# Nanobody substitutions against adenylyl-sulfate kinase

The target is bacterial adenylyl-sulfate kinase: MSNIHPHATLPRQDKETLLGQSGVVLWFCGLSGSGKSTVAAGVERVLHQQGRFTIRLDGDNLRTGLNANLSFGDDDRLENIRRTAELAKILSQNGVIVLCSLITPRGIHRDLARGIIGPDFAEVYVKASYAACEARDVKGLYAKAAKGEVAHFTGRDSSFEEPQHADLVIDTEKLSVEDAVFEVLEFLSSRNAPV

The starting nanobody, numbered sequentially: EVQVVESGGGLVQPGGSLRLSCAASGFSSSTRLLTMGWYRQAPGNQHERVAIINSNGRAKYPDSVKGRFTISRDNAKNTGYLQMNSLKSEDTAVYYCATLALFPGLTSYNYWGQGTQVTVSS

Predicted starting complex, target first:
């Protein structure tokens, strides 16, 4: 039997001292059209204005490179989540504020991400009903799904399991984008960045 | 003009108490104040955050002051407070208040006060 041991790297605190911030992963989940990416982009914008270093891990963006070989079926959706969580973990352990926006429709998907990322993980449920998301139809995906032009469409062809243990719930049917961003920033600030 | 102004510093004996105030003024009604924090710097030391509070009243403290310092805020007055009890000589520093303002259109800015001196000596 062989033992495999990871090589030591500089301590996380050294990286966070250099950056002047603490690493964290905000994992935005919810239906397509719920506002996940819009809220994440607003949070990114404000944090950037404050001199914080952030990285967005958006499901669509990742599929232009790292996840280009993954389809939208259930097995590949799980692998997409696993890869994204491992990347988010590397980034947050080096002091980066990571903003992930993925649907993650099942509890097992969110549990996998939480298990990989660990204490840095915070689940932000961006809540909106299927009907509200369909009425918004920002990318035309709901119209295509109604015509049968999209396979595996969450909420029509497969269920979305509402998170029961989200660290923050953002109801975009009740909150404006600005109010939603405000609540996420308040949540983030309460986690106490190291001084 | 937007201002953040600290007050309440002074000289106090070890074991004593002080209450600092942080008044934020000049903001329009459309501006949201996100967090308010207290920081301190003694000669030869780096800045240390000693308290932070969000707009819904959740607060955090480093171990160096936990249990002795209490931050609070009055959102109607845009004013924050730092109650400092059981003061020690190592609490001697200039204390600064800072608040993060969020303006319409998701523009934000941190506003800092000028600092107020707290001296703990017998």
């Amino acid at each position: 039997m062989s033992n495999i041991h990871p090589h030591a790297t500089l301590p996380r605190q050294d990286k966070e001292t250099l950056l002047g911030q603490s690493g964290v992963v905000l994992w935005f989940c919810g239906l397509s059209g719920s506002g996940k990416s819009t809220v994440a982009a607003g949070v990114e914008r404000v944090l950037h204005q404050q001199g914080r270093f952030t990285i967005r891990l958006d499901g669509d963006n990742l599929r232009t490179g790292l996840n280009a070989n993954l389809s939208f079926g259930d097995d590949d959706r799980l692998e997409n989540i696993r890869r994204t969580a491992e990347l988010a973990k590397i980034l947050s352990q080096n002091g980066v504020i990571v903003l992930c926006s993925l649907i993650t429709p099942r509890g097992i998907h969110r549990d996998l991400a939480r298990g990989i990322i660990g204490p840095d993980f915070a689940e932000v449920y961006v809540k909106a009903s299927y009907a509200a998301c369909e009425a918004r139809d920002v990318k035309g995906l709901y119209a295509k799904a109604a015509k049968g032009e999209v396979a595996h469409f969450t909420g029509r062809d497969s269920s979305f399991e509402e998170p029961q243990h989200a660290d923050l719930v953002i109801d975009t049917e009740k909150l404006s984008v600005e109010d939603a961003v405000f609540e996420v920033l308040e949540f983030l600030s309460s986690r106490n960045a190291p001084v | 003009e937007v201002q953040v102004v600290e007050s309440g510093g002074g000289l106090v004996q070890p074991g004593g108490s002080l209450r600092l105030s942080c008044a934020a003024s000049g903001f329009s009604s459309s501006t949201r104040l996100l967090t308010m924090g207290w920081y301190r710097q003694a000669p030869g030391n780096q800045h240390e955050r000693v308290a932070i509070i969000n707009s819904n009243g959740r607060a955090k403290y480093p171990d160096s002051v936990k249990g002795r310092f209490t931050i609070s805020r009055d959102n109607a007055k845009n004013t924050g407070y730092l109650q400092m009890n059981s003061l020690k000589s190592e609490d001697t520093a200039v204390y600064y208040c800072a608040t993060l303002a969020l303006f319409p259109g998701l523009t934000s800015y941190n506003y800092w006060g000028q600092g107020t001196q707290v001296t703990v000596s017998s």

All structures and binding outcomes here are computed predictions, not measurements.

## Round 1: R to Q at position 32, L to N at position 100

Problem: What do amide side chains in CDR1 and CDR3 do?

Solution: The ranking hardly moves, so the start remains the working design. Binder position 32 loses its salt bridge to target D179 but still meets target F182. Binder N100 adds a hydrogen bond to target Q50, while binder S108 loses one to target Q49.

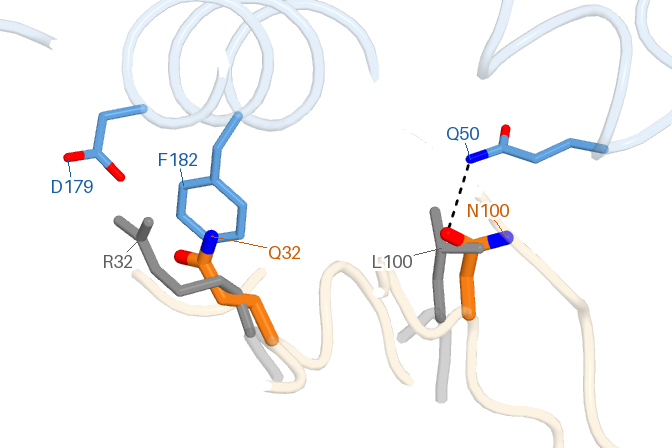
Substitutions at 32 and 100 (old side chains gray, new orange), with target Q50, D179 and F182 (blue). The close-ups each come from a single predicted structure, whose polar contacts are dashed; the discussion ignores those that don't recur across predictions.

## Round 2: L to F at position 100, Y to F at position 109

Problem: How do two phenylalanines fare in CDR3?

Solution: The variant ranks better and becomes the working design. Binder F100 keeps leucine's contact with target Q50 and also reaches target V46, plausibly burying more nonpolar surface. Binder F109 only grazes Q50.

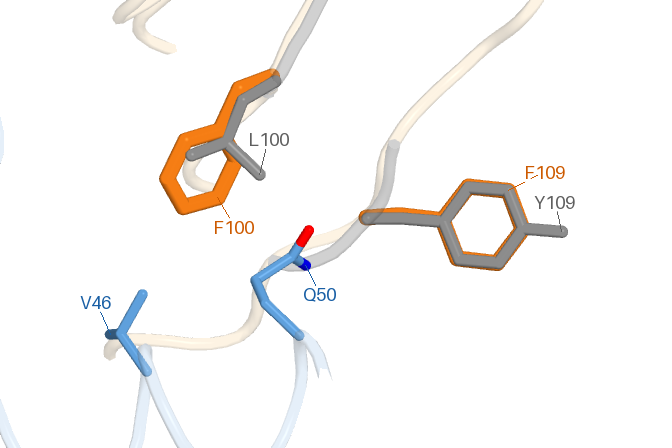
Phenylalanine substitutions at 100 and 109, with target V46 and Q50.

## Round 3: N to G at position 54, N to Q at position 110

Problem: What follows from replacing asparagines in CDR2 and CDR3?

Solution: The rank is about the same, and neither substitution is kept. Binder N54 has only glancing contacts to lose. Binder N110's hydrogen bond to target Q50 disappears, along with some neighboring CDR3 contacts, at surprisingly little cost.

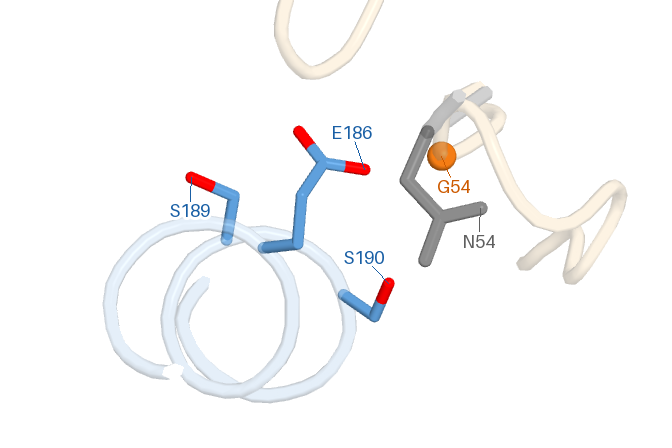
N to G at position 54, with target E186, S189 and S190.

## Round 4: S to K at position 108, N to R at position 110

Problem: How does positive charge suit CDR3?

Solution: A far weaker binder is expected, and the pair is dropped. The original residues supply hydrogen bonds to target Q49 and Q50. Long, charged replacements may not fit, but the variant cannot be placed reliably, and neither substitution can be blamed alone.

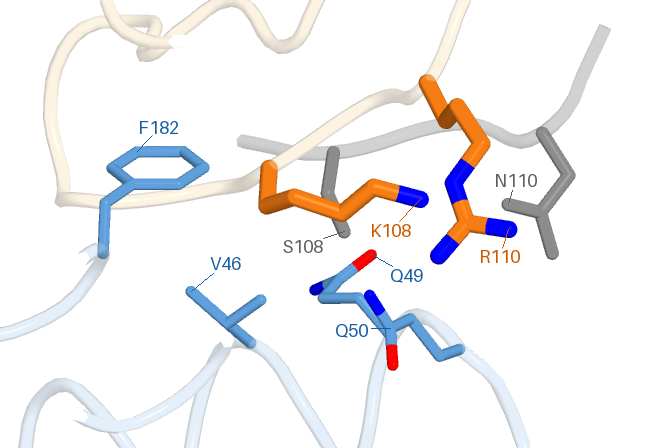
Substitutions at 108 and 110, with target V46, Q49, Q50 and F182.

## Round 5: L to I at position 106

Problem: What does moving a methyl branch in CDR3 do?

Solution: It ranks far worse, so leucine stays. Binder L106 nestles among target G42, V46, E178 and V181, its backbone hydrogen-bonded to target Q49. Isoleucine branches nearer the backbone and may crowd this site, though no dependable complex emerges to show it.

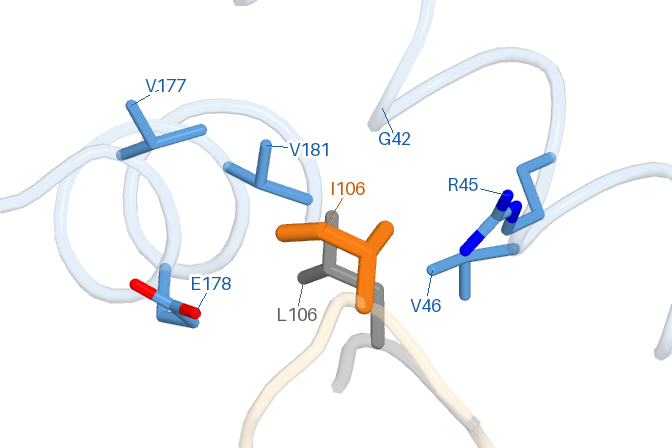
L to I at position 106, with target G42, R45, V46, V177, E178 and V181.

## Round 6: T to S at position 35, F to L at position 100

Problem: How do smaller residues in CDR1 and CDR3 compare?

Solution: They rank worse and are set aside. Binder position 100 loses target V46, and position 35 loses a faint contact with target S189. Round 2 suggests that the missing ring matters more.

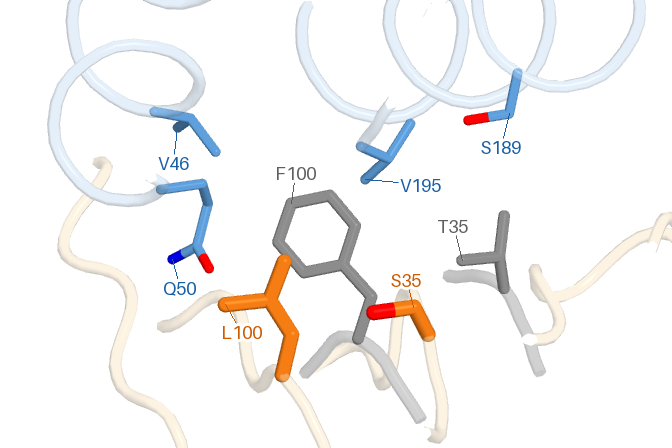
Substitutions at 35 and 100, with target V46, Q50, S189 and V195.

## Round 7: L to H at position 102

Problem: What happens with histidine in CDR3?

Solution: This is expected to be a far weaker binder, and the working design stands. Binder L102 lies against target V46 and F182. A polar ring probably suits that oily patch poorly, although the variant's placement is uncertain.

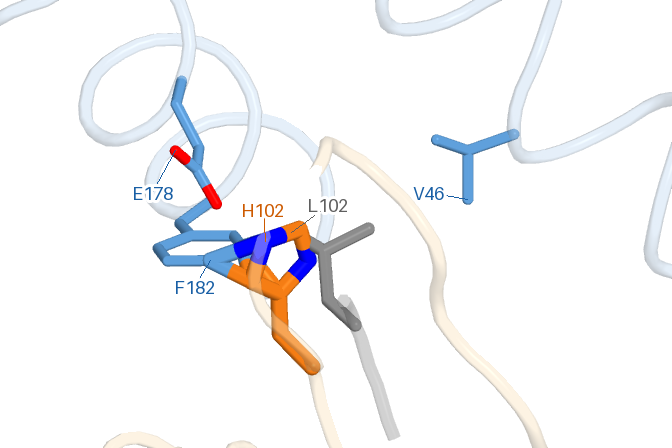
L to H at position 102, with target V46, E178 and F182.

## Round 8: N to K at position 56

Problem: How does positive charge suit CDR2?

Solution: Lysine ranks better and is carried forward. Binder N56 merely brushes target E186, whereas K56 forms a salt bridge with target E183. Its length and charge likely complement this acidic stretch.

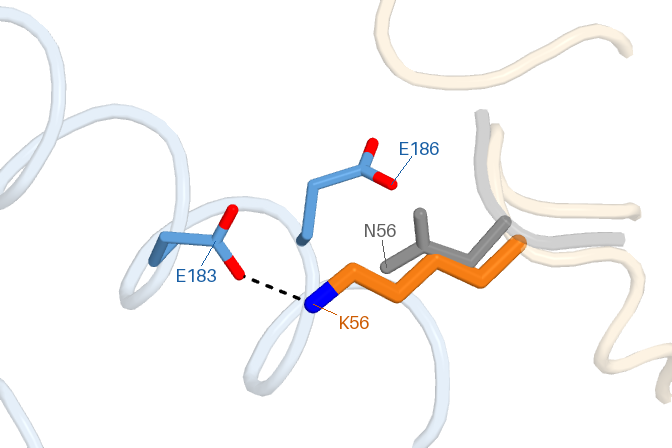
N to K at position 56, with target E183 and E186.

## Round 9: L to E at position 102

Problem: What about an acid in CDR3?

Solution: Glutamate ranks far worse and is discarded. No reliable bound arrangement is predicted. Together with histidine, this suggests that target V46 and F182 need a nonpolar partner; repulsion from target E178 may add to the cost.

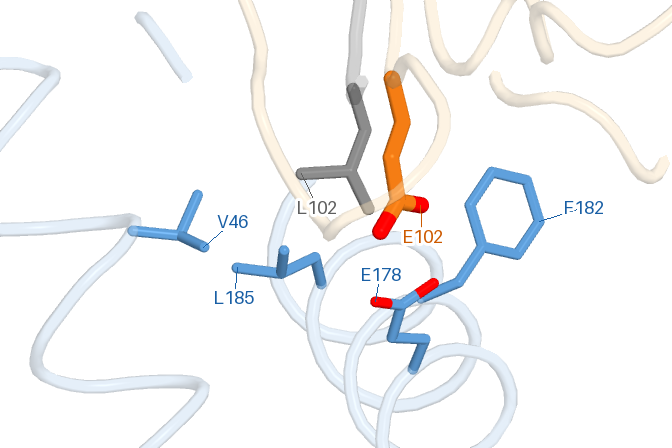
L to E at position 102, overlaid on the earlier design's pose, with target V46, E178, F182 and L185.

## Round 10: R to S at position 58

Problem: What comes of shortening this CDR2 side chain?

Solution: A stronger binder is expected, so serine joins the working design. It settles against target S190, which arginine only skims, and binder K60 gains contact with target A193. Less bulk may let the loop sit closer.

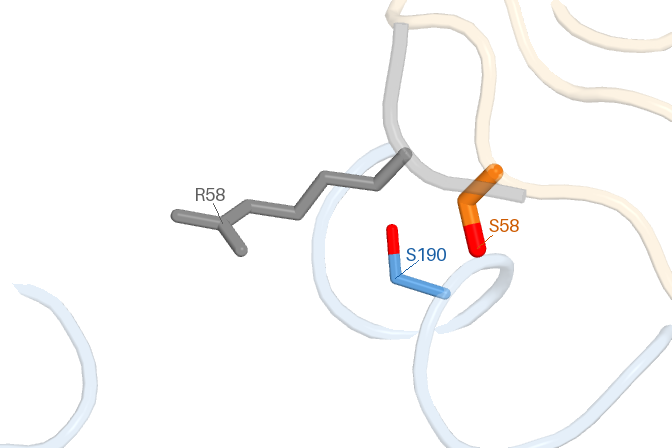
R to S at position 58, with target S190.

## Round 11: K to S at position 56, S to V at position 108

Problem: How do serine in CDR2 and valine in CDR3 fare together?

Solution: The pair ranks worse and is not kept. Binder position 56 loses its salt bridge to target E183. Binder V108 meets target V46 and keeps the backbone bond to target Q49, but lacks serine's side-chain hydrogen bonds to Q49 and Q50. Either loss could be responsible.

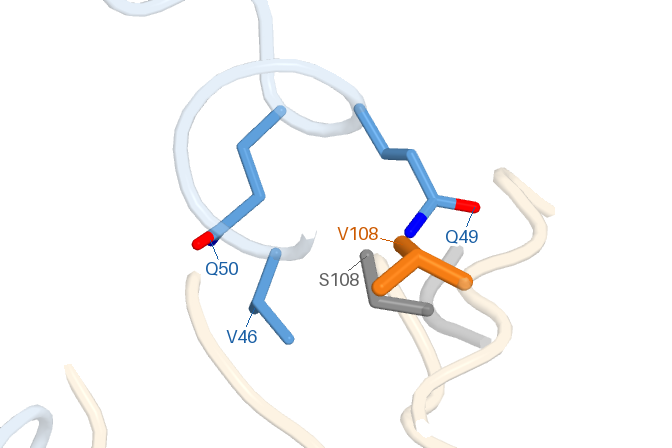
S to V at position 108, with target V46, Q49 and Q50.

## Round 12: K to N at position 60

Problem: Does a shorter, neutral residue here in CDR2 matter?

Solution: The ranking stays about level, and lysine remains. Its hydrogen bond to the backbone of target S190 and its close contact with target A193 seem dispensable, since asparagine only grazes both residues.

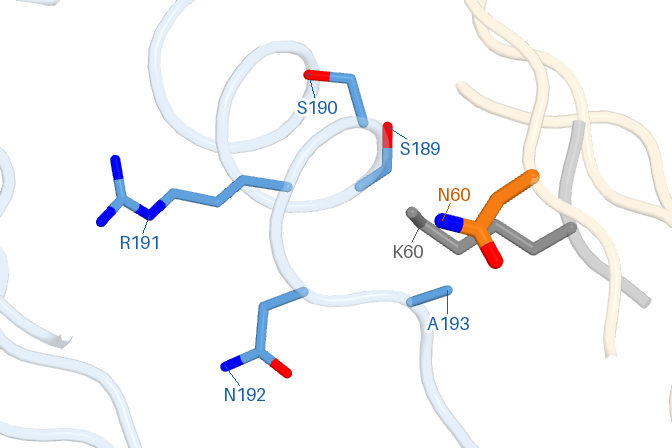
K to N at position 60, with target S189, S190, R191, N192 and A193.

## Round 13: F to Y at position 109

Problem: What does restoring this CDR3 hydroxyl do?

Solution: The result is roughly a tie, so binder F109 stays. Tyrosine gives up only a marginal contact with target Q50. This points to binder F100 as the source of round 2's gain.

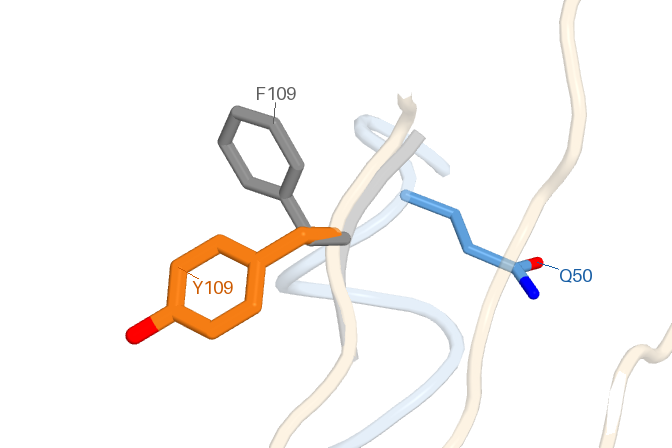
F to Y at position 109, with target Q50.

## Round 14: S to G at position 55

Problem: What happens without this CDR2 side chain?

Solution: Glycine ranks better and is adopted. Serine's side-chain hydrogen bond to target E186 goes, while the backbone bond persists. The contacts do not explain the gain; glycine may ease the loop's turn.

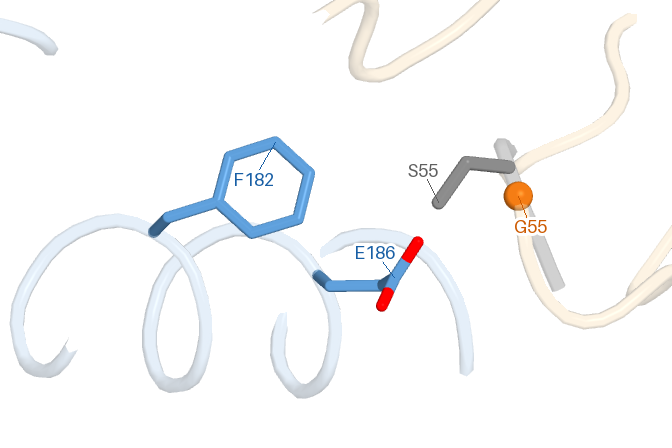
S to G at position 55, with target F182 and E186.

## Round 15: L to I at position 34, K to N at position 60

Problem: How does isoleucine in CDR1 combine with asparagine in CDR2?

Solution: The variant is expected to be a stronger binder, and both are kept. Binder I34 retains target F182 and L185 but loses E186, while binder N60 lacks lysine's bond to target S190. Round 12 hints that isoleucine is responsible, though the contacts do not show why.

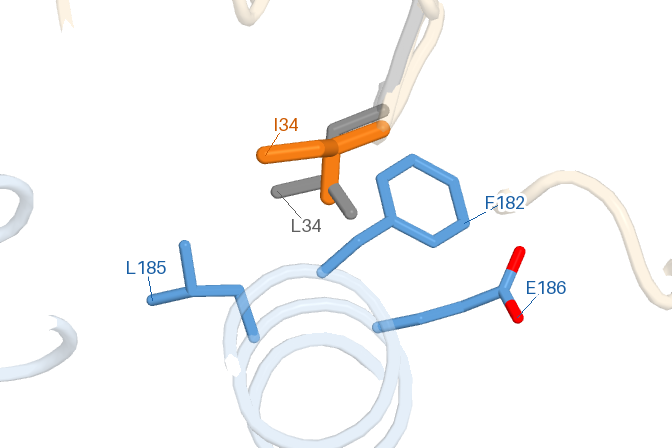
L to I at position 34, with target F182, L185 and E186.

## What this target wants

The best design overall ranks far better than the start and carries I34, G55, K56, S58, N60, F100 and F109: EVQVVESGGGLVQPGGSLRLSCAASGFSSSTRLITMGWYRQAPGNQHERVAIINGKGSANYPDSVKGRFTISRDNAKNTGYLQMNSLKSEDTAVYYCATFALFPGLTSFNYWGQGTQVTVSS

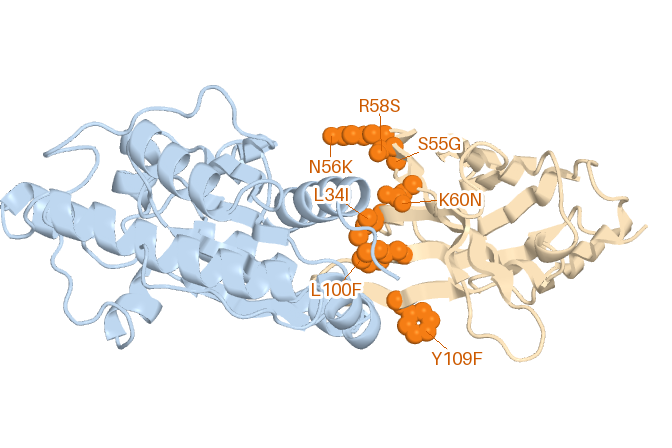
The final complex, with the target pale blue, the binder pale orange and side chains differing from the start as orange spheres.

The predictions favor a nonpolar core against the target's helices: binder L102 on target V46 and F182, binder L106 among target G42, V46, E178 and V181, binder F100 across target V46, Q50 and P194, and binder I34 on target F182 and L185. Around it, binder S108 and N110 supply hydrogen bonds to the target's Q49 and Q50 pair, and the backbone of binder G105 bonds to target R45 and E178.

In CDR2, they favor small residues at 55 and 58, and lysine at 56 near the target's acids, where it ends up against E186. Binder positions 60 and 109 appear more forgiving.

They argue against polar or charged residues at binder position 102, isoleucine at 106, and long positive side chains at 108 and 110 together.